Mutation trials on a nanobody against a ribonuclease inhibitor-like protein

The target is ribonuclease inhibitor-like isoform X1 from Ctenopharyngodon idella, or possibly one domain of it.

Target sequence: MRLEWCSLTGQCCEIVASVLQSSNSRLIELDMSYNNIWDSGVKLLSDGLMSPNCQLEILRLSGCKVANEGCIYLASALRSNPSHLRELELTCNLLGESGVKMFSDLLNDPNCSLNKLEYVEK

Starting nanobody, numbered sequentially along the chain: QVQLQESGGGLVQAGGSLRLSCAASGSISSDYYMGWYRQAPGKQREFVAISTGEDTAYAGSVKGRFTISRDNAKNTVYLQMNSLEPEDTAVYYCNVSNPYDEYWGQGTQVTVSA

Structure prediction before any mutation:
């Protein structure tokens, strides 16, 4: 599902999270890049990622105004439900040093399926 | 209500420099992010740089060449563009936002000739 540059707000993240939680969910790839998601929207998306029904493998949130608290929400969700997400893109956000470390720790966790992480602008 | 006015665009040869300015009228609280986006003809609008006042982020294509800065006393954000390339040719838009509100400028044309 490609939703980049759609003028989506944090409220739309609640709807997207409900799609991820649906027992009929078949969503494998979600690109919400360049929407005003903020950390509050990331919190809502993280609720969807924690659902046992979530099958998402690829999440792109480039340029979504994600900062340190949003990283905490995402990392916590991936630790709680580590089996599906393989690729996470967070370039062009405001990740602090602690945010970067949390995701680096997940990449090294053998119980976590995450194996591709992009957060450096290049 | 916030209104944005960009200035500083123009025509420049490759390797040259330009400085864009964006002044915001009205009251701007400290929770606003100020930033720059651009759109080339036939392409999707893309992120360039953003400043929270304390922190900054850049698109990979401009990192090291462009510098965003703010003057909070003047409610103004700047984009210093060095080592310009023809691929930087676009309309550059100022953006001011928080979780509740977003404002865009009208855009300023930057044209980089070979």
């Amino acid at each position: 599902m490609r939703l980049e540059w759609c003028s989506l707000t944090g409220q739309c993240c609640e709807i997207v999270a409900s799609v991820l939680q649906s027992s009929n969910s078949r969503l494998i790839e979600l690109d919400m890049s360049y929407n005003n998601i903020w950390d509050s929207g990331v919190k809502l998306l993280s609720d969807g990622l924690m659902s046992p029904n979530c099958q998402l493998e690829i999440l792109r949130l480039s340029g979504c105004k994600v900062a340190n608290e949003g990283c905490i929400y995402l990392a916590s969700a991936l630790r709680s439900n580590p089996s599906h997400l393989r690729e996470l893109e967070l370039t062009c956000n405001l990740l602090g040093e602690s945010g970067v470390k949390m995701f680096s720790d997940l990449l090294n966790d053998p119980n976590c399926s995450l194996n591709k992480l992009e957060y450096v602008e290049k | 209500q916030v209104q944005l006015q960009e200035s500083g665009g123009g025509l420049v040869q490759a390797g040259g420099s330009l400085r864009l300015s964006c002044a915001a009228s009205g009251s701007i609280s400290s929770d606003y992010y100020m930033g720059w986006y651009r759109q080339a003809p036939g392409k999707q609008r893309e992120f360039v740089a953003i400043s929270t006042g304390e922190d900054t982020a850049y698109a990979g294509s401009v990192k090291g060449r462009f510098t965003i800065s703010r003057d909070n006393a003047k409610n103004t954000v700047y984009l210093q563009m060095n080592s310009l390339e023809p691929e930087d040719t676009a309309v550059y838009y100022c953006n001011v936002s928080n979780p509740y509100d977003e404002y865009w400028g009208q855009g300023t044309q930057v044209t980089v000739s070979a």

All structures and outcomes here come from predicting and scoring the complex, and none is measured.

Trial 1 makes Y33N in CDR1 of the starting nanobody, the first parent. The tyrosine lies against target W38, K65 and L94. The variant scores far below the parent. It has no reliable predicted pose, possibly because a small polar amide cannot cover the largely nonpolar surface under the ring.

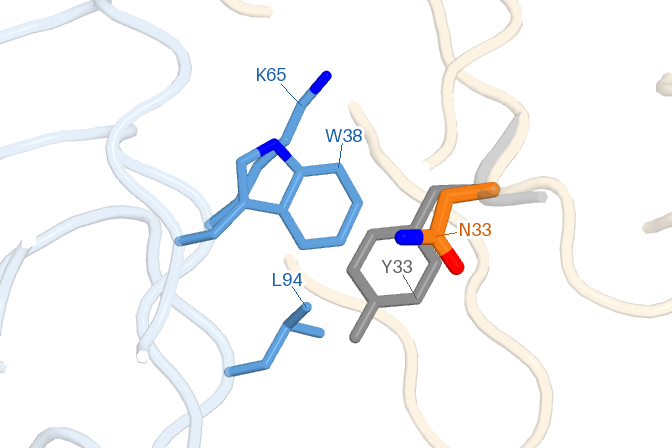
Y33N laid onto the parent's pose, with the old side chain gray, the new one orange and target W38, K65 and L94 blue. Each close-up shows one of several predicted models, with close polar atoms joined by dashes; the text goes by what most predictions agree on, which may be fewer bonds.

Trial 2 makes E102H in CDR3, where the glutamate hydrogen-bonds to target N36. The calculation strongly disfavors it. No dependable complex emerges, which suggests that the carboxylate matters for its hydrogen bonding or its charge.

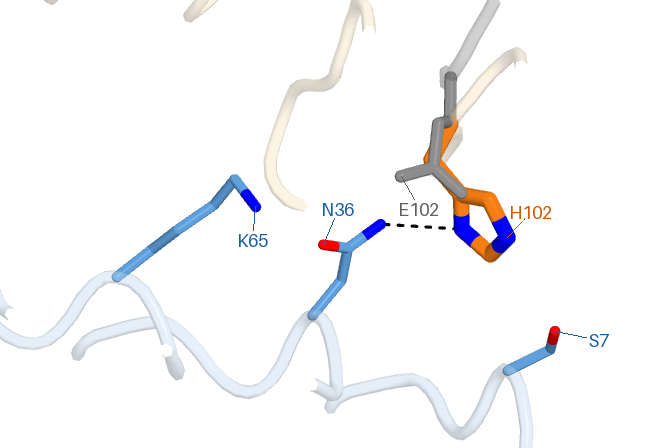
E102H beside target S7, N36 and K65.

Trial 3 combines T52V and A57Y in CDR2 with N98G in CDR3. T52 rests on target L94, A57 grazes target N93 and L94, and N98 grazes target W38. The combination is far inferior by the score. The nanobody cannot be placed with confidence, and no single mutation can be blamed.

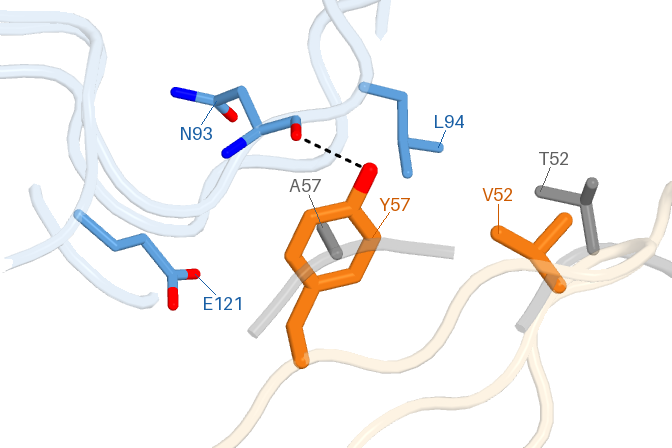
A57Y and T52V near target N93, L94 and E121.

Trial 4 makes Y33R, exchanging the ring on target W38, K65 and L94 for a long, positive side chain. It scores far below the parent. The pose is uncertain; losing the ring and adding a like charge near the target lysine may both contribute.

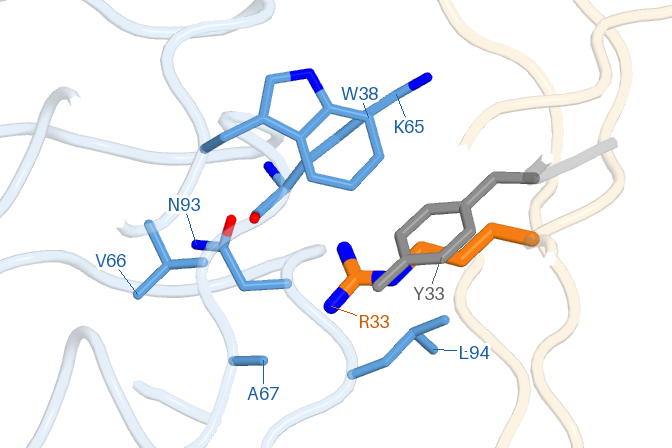
Y33R among target residues including W38, K65 and L94.

Trial 5 combines A57Y, S97D and N98T. S97, in CDR3, hydrogen-bonds to target K65, while A57 only brushes target N93 and L94, and N98 target W38. This set is heavily disfavored by the calculation. With no trustworthy pose, contacts cannot show which mutation is responsible.

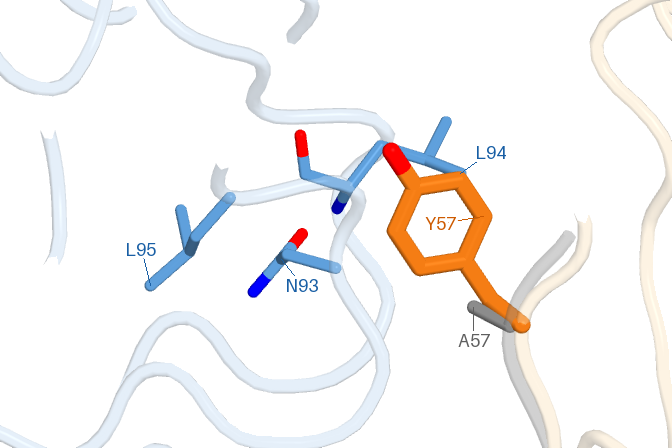
A57Y laid onto the parent's pose near target N93, L94 and L95.

Trial 6 makes Y33F, removing the hydroxyl from the ring that meets target W38, K65 and L94. It scores about level with the parent, which is kept. Phenylalanine preserves those contacts, and binder N95 gains a hydrogen bond to target K65. The ring therefore seems to matter more than its hydroxyl.

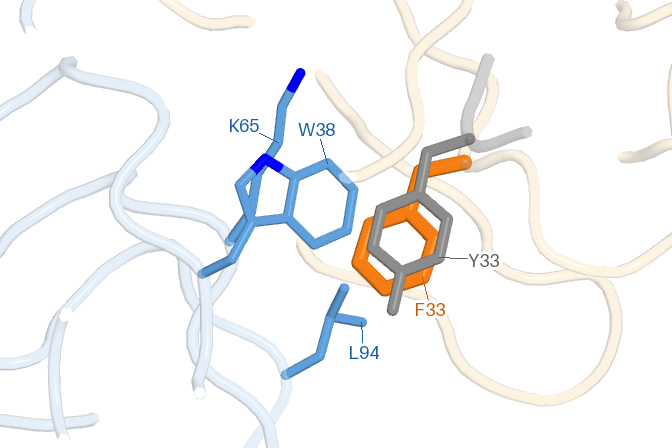
Y33F with target W38, K65 and L94.

Trial 7 pairs N95E and P99M in CDR3. N95 just reaches target K65, and P99 sits against target W38. The pair scores far above the parent, and both mutations carry forward. E95 forms a salt bridge with target K65, while M99 keeps the tryptophan contact. The new charge pair is the likelier source of the gain, though neither mutation is tested alone.

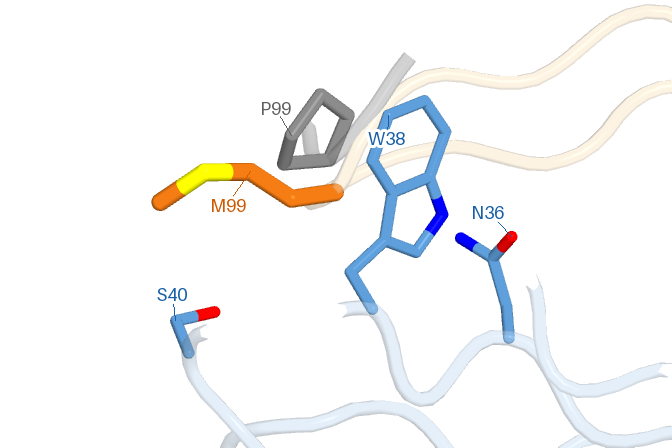
P99M beside target N36, W38 and S40.

Trial 8 combines Y58M, S97I and Y100M. S97 hydrogen-bonds to target K65; Y58 skims target E121, and Y100 skims target T9, Q11 and N36. By the score, the variant is far inferior. I97 presses against target N36, W38 and K65, M58 stays marginal, and M100 has no lasting contact. Binder Y37 gains a hydrogen bond to target K65, but the binder's N98 backbone loses its hydrogen bonds to target N36 and W38, and binder E102 leaves N36. A branched, nonpolar residue at 97 may both remove a partner for the lysine and displace the loop.

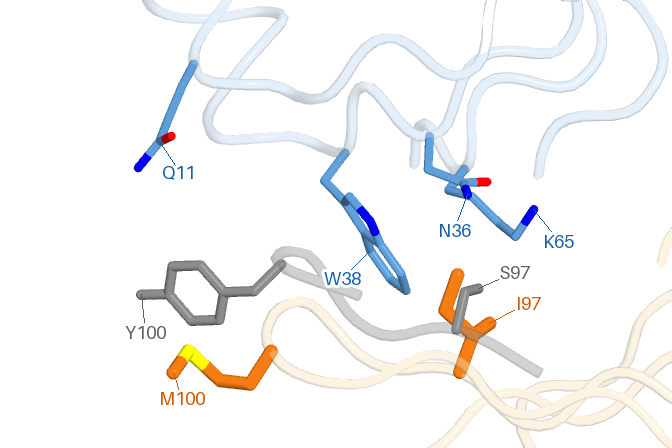
S97I and Y100M with target Q11, N36, W38 and K65.

Trial 9 makes A57L in CDR2, where the alanine hardly reaches target N93 and L94. The mutation is favored by the calculation and joins the parent. Leucine settles against target C92, N93 and E121, probably filling space that a methyl group leaves empty.

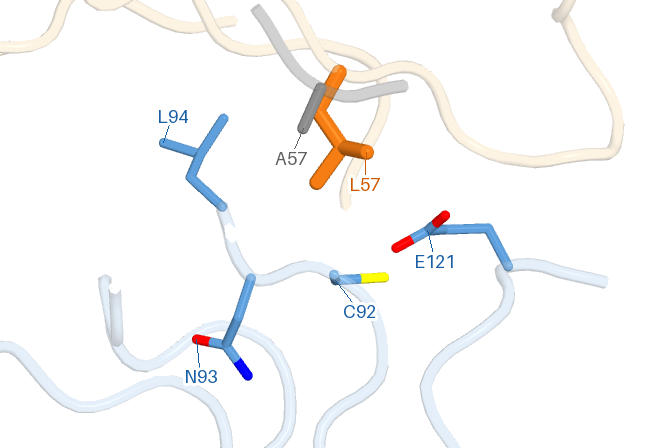
A57L with target C92, N93, L94 and E121.

Trial 10 repeats Y33R on this parent, whose tyrosine still contacts target W38, K65 and L94. It scores below the parent. Arginine reaches the same residues, while binder Y37 adds contact with target Y34 and binder L57 with target L94. These contacts do not explain the drop, though repulsion from the target lysine might.

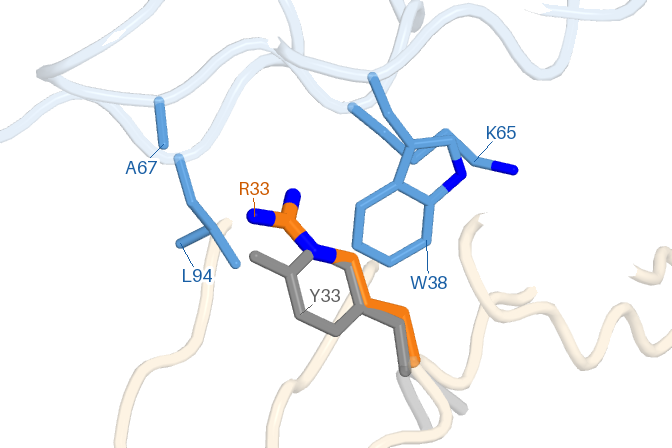
Y33R with target W38, K65, A67 and L94.

Trial 11 pairs T56S and L57F. T56 brushes target L94, and L57 fits against target C92, N93 and E121. The pair is inferior by the score. S56 makes no consistent contact, and F57 trades the leucine's partners for target L94. Binder Y37 gains target Y34, but binder T52 loses target L94, and target K65 loses its contact with binder Y33 and its salt bridge to binder E102. The rigid ring may not fit where leucine does.

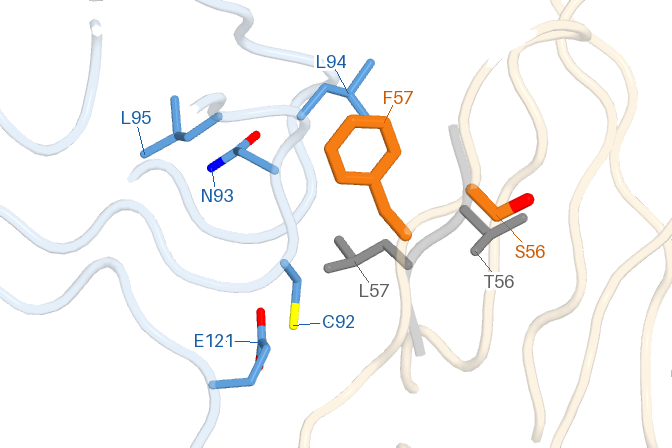
L57F and T56S near target C92, N93, L94, L95 and E121.

Trial 12 makes N98I, at a residue whose backbone hydrogen-bonds to target N36 and W38. The calculation disfavors it by a wide margin. No reliable pose is found. Since those bonds use the main chain, a beta-branched side chain may act by changing the loop shape that presents them.

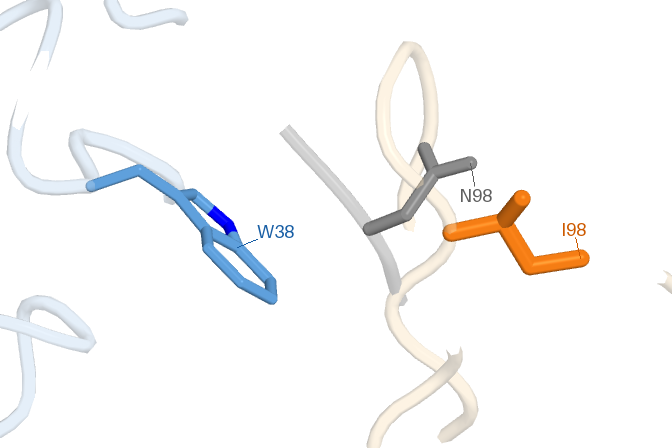
N98I laid onto the parent's pose beside target W38.

Trial 13 makes L57F alone, replacing the leucine on target C92, N93 and E121. It scores far below the parent. The ring again lies on target L94, which binder T52 loses. Around target N36, binder E95 and E102 gain hydrogen bonds, while the N98 backbone bond and E102 packing disappear. Phenylalanine is thus enough to cause a loss, perhaps because a poor fit in CDR2 shifts CDR3 as well.

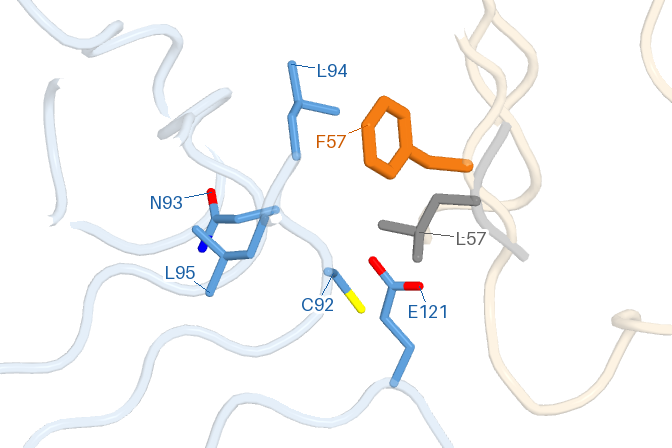
L57F with target C92, N93, L94, L95 and E121.

Trial 14 pairs Y33Q and N98V, changing the ring on target W38, K65 and L94 and the residue whose backbone bonds to target N36 and W38. The result is far inferior by the score. Its placement is uncertain. Either mutation could be responsible, since one removes the ring and the other brings beta branching back to 98.

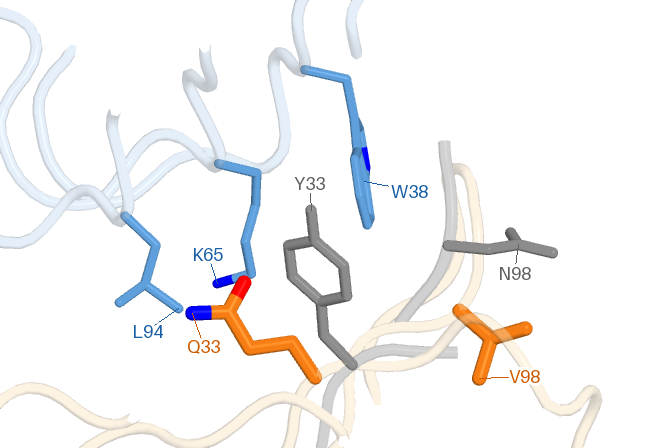
Y33Q and N98V with target W38, K65 and L94.

Trial 15 combines I50P, Y58A and A59D in CDR2. I50 leans on target K65 and L94, while Y58 and A59 graze target E121. The set is strongly disfavored by the calculation. P50 holds no stable contact, A58 still grazes target E121, and D59 brushes target E121 and K122. Binder L57 loses target C92 and N93, and binder S97 its bond to target K65. Proline may distort the strand supporting CDR2, and aspartate may be repelled by the target glutamate.

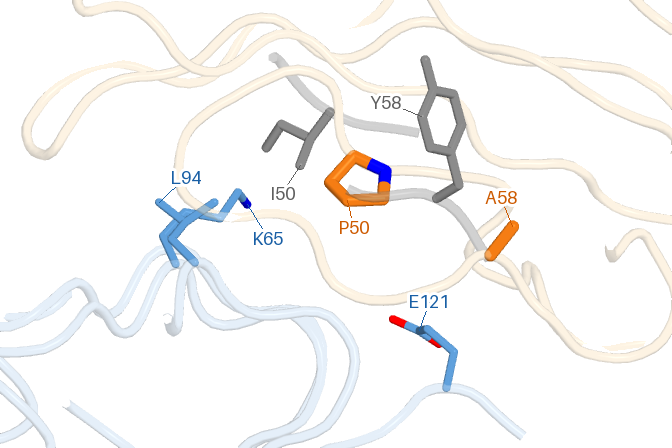
I50P and Y58A with target K65, L94 and E121.

Trial 16 makes S97Y, replacing the serine that hydrogen-bonds to target K65. The variant scores far below the parent. The prediction settles on no convincing pose, probably because there is too little room here for a ring.

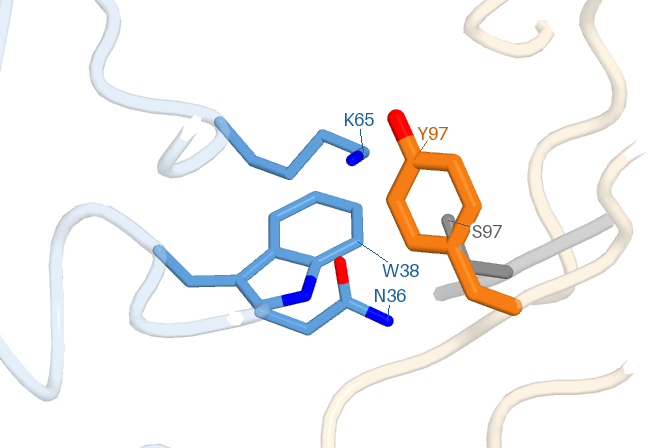
S97Y with target N36, W38 and K65.

Trial 17 combines M99P, Y100G and E102D. M99 rests on target W38, Y100 grazes target N36, and E102 contacts target N36 and forms a salt bridge with target K65. The variant is superior by the score and becomes the parent. The restored P99 still meets target W38, G100 has no persistent contact, and D102 keeps target N36 without the salt bridge. Target L94 gains binder L57 but loses binder Y33 and T52. The contacts do not readily explain the gain; proline followed by glycine may suit the turn of CDR3.

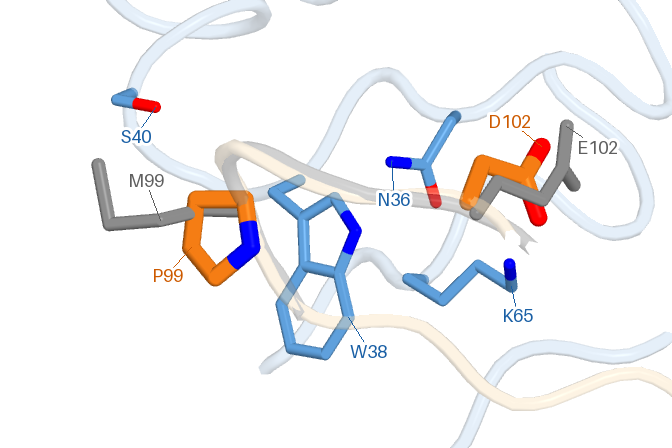
M99P and E102D with target N36, W38, S40 and K65.

Trial 18 pairs L57Y and E95N. L57 contacts target C92, N93, L94 and E121, and E95 forms the salt bridge with target K65. The pair scores far below the parent. Y57 retains only target L94, and N95 offers the lysine a neutral hydrogen bond. Binder Y33 trades target K65 for L94, and binder D101 loses its backbone bond to target N36. Both the bulky ring and the lost charge plausibly contribute.

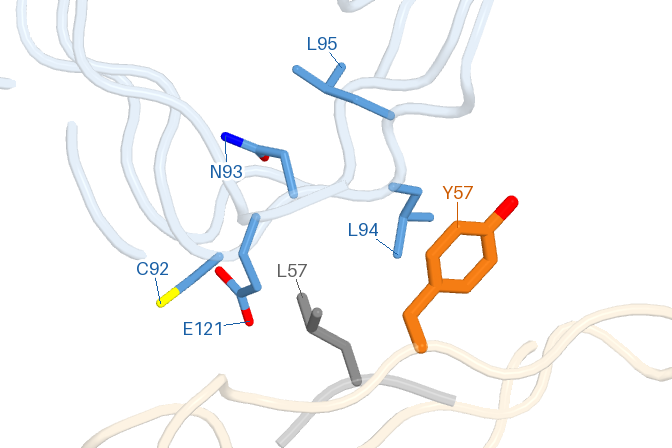
L57Y with target C92, N93, L94, L95 and E121.

Trial 19 pairs D31N and Y33H in CDR1. D31 skims target W38, and Y33 lies on target W38 and K65. The calculation disfavors the pair. N31 has no regular partner, and H33 keeps only the tryptophan, while binder I50 picks up target K65. Target N36 gains hydrogen bonds with binder E95 and D102, but loses D102 packing and the backbone bonds of binder N98 and D101. The smaller, more polar ring may cover this patch less well.

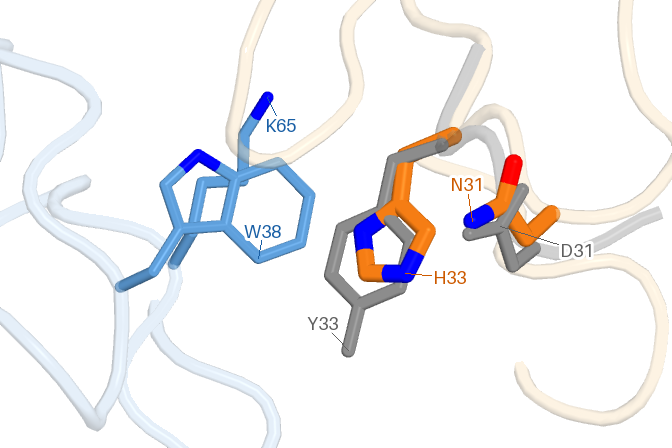
Y33H and D31N with target W38 and K65.

The best design overall comes from trial 17. It differs from the start by A57L, N95E, Y100G and E102D, scores far above it, and has a confidently predicted interface.

Final sequence: QVQLQESGGGLVQAGGSLRLSCAASGSISSDYYMGWYRQAPGKQREFVAISTGEDTLYAGSVKGRFTISRDNAKNTVYLQMNSLEPEDTAVYYCEVSNPGDDYWGQGTQVTVSA

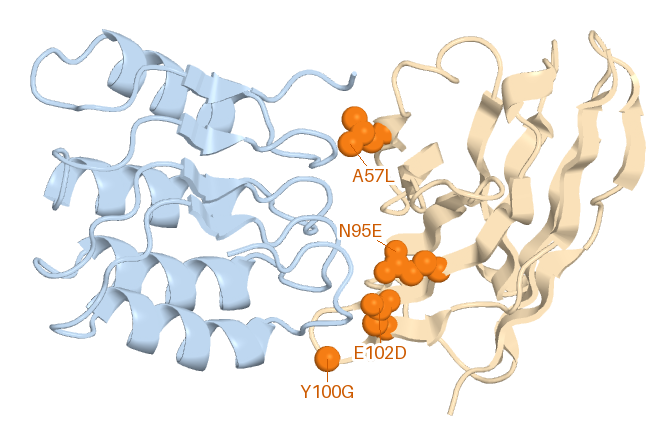
The whole final complex, with the target pale blue, the binder pale orange and side chains that differ from the start as orange spheres.

The predictions favor a binder that surrounds target K65 with a glutamate at 95 for a salt bridge, a small serine at 97 for a hydrogen bond, and tyrosine or phenylalanine at 33, whose ring also covers target W38. At binder position 57 they favor leucine, which spans target C92, N93, L94 and E121.

The preferred CDR3 has asparagine at 98 and presents the backbone of N98 to target N36 and W38, and that of D101 to N36. Binder P99, G100 and D102 are favored as a set. In the model, framework Y37, R45 and W104 lie on target W5, framework F47 on target Y34 and C92, and CDR2 D55 on target L94, though no trial varies these positions.

The predictions argue against polar or positive replacements at binder position 33, aromatic rings at 57, bulk at 97 and beta branching at 98. Proline at 50 and loss of the charge at 95 also look best avoided, although each is tested only alongside other mutations.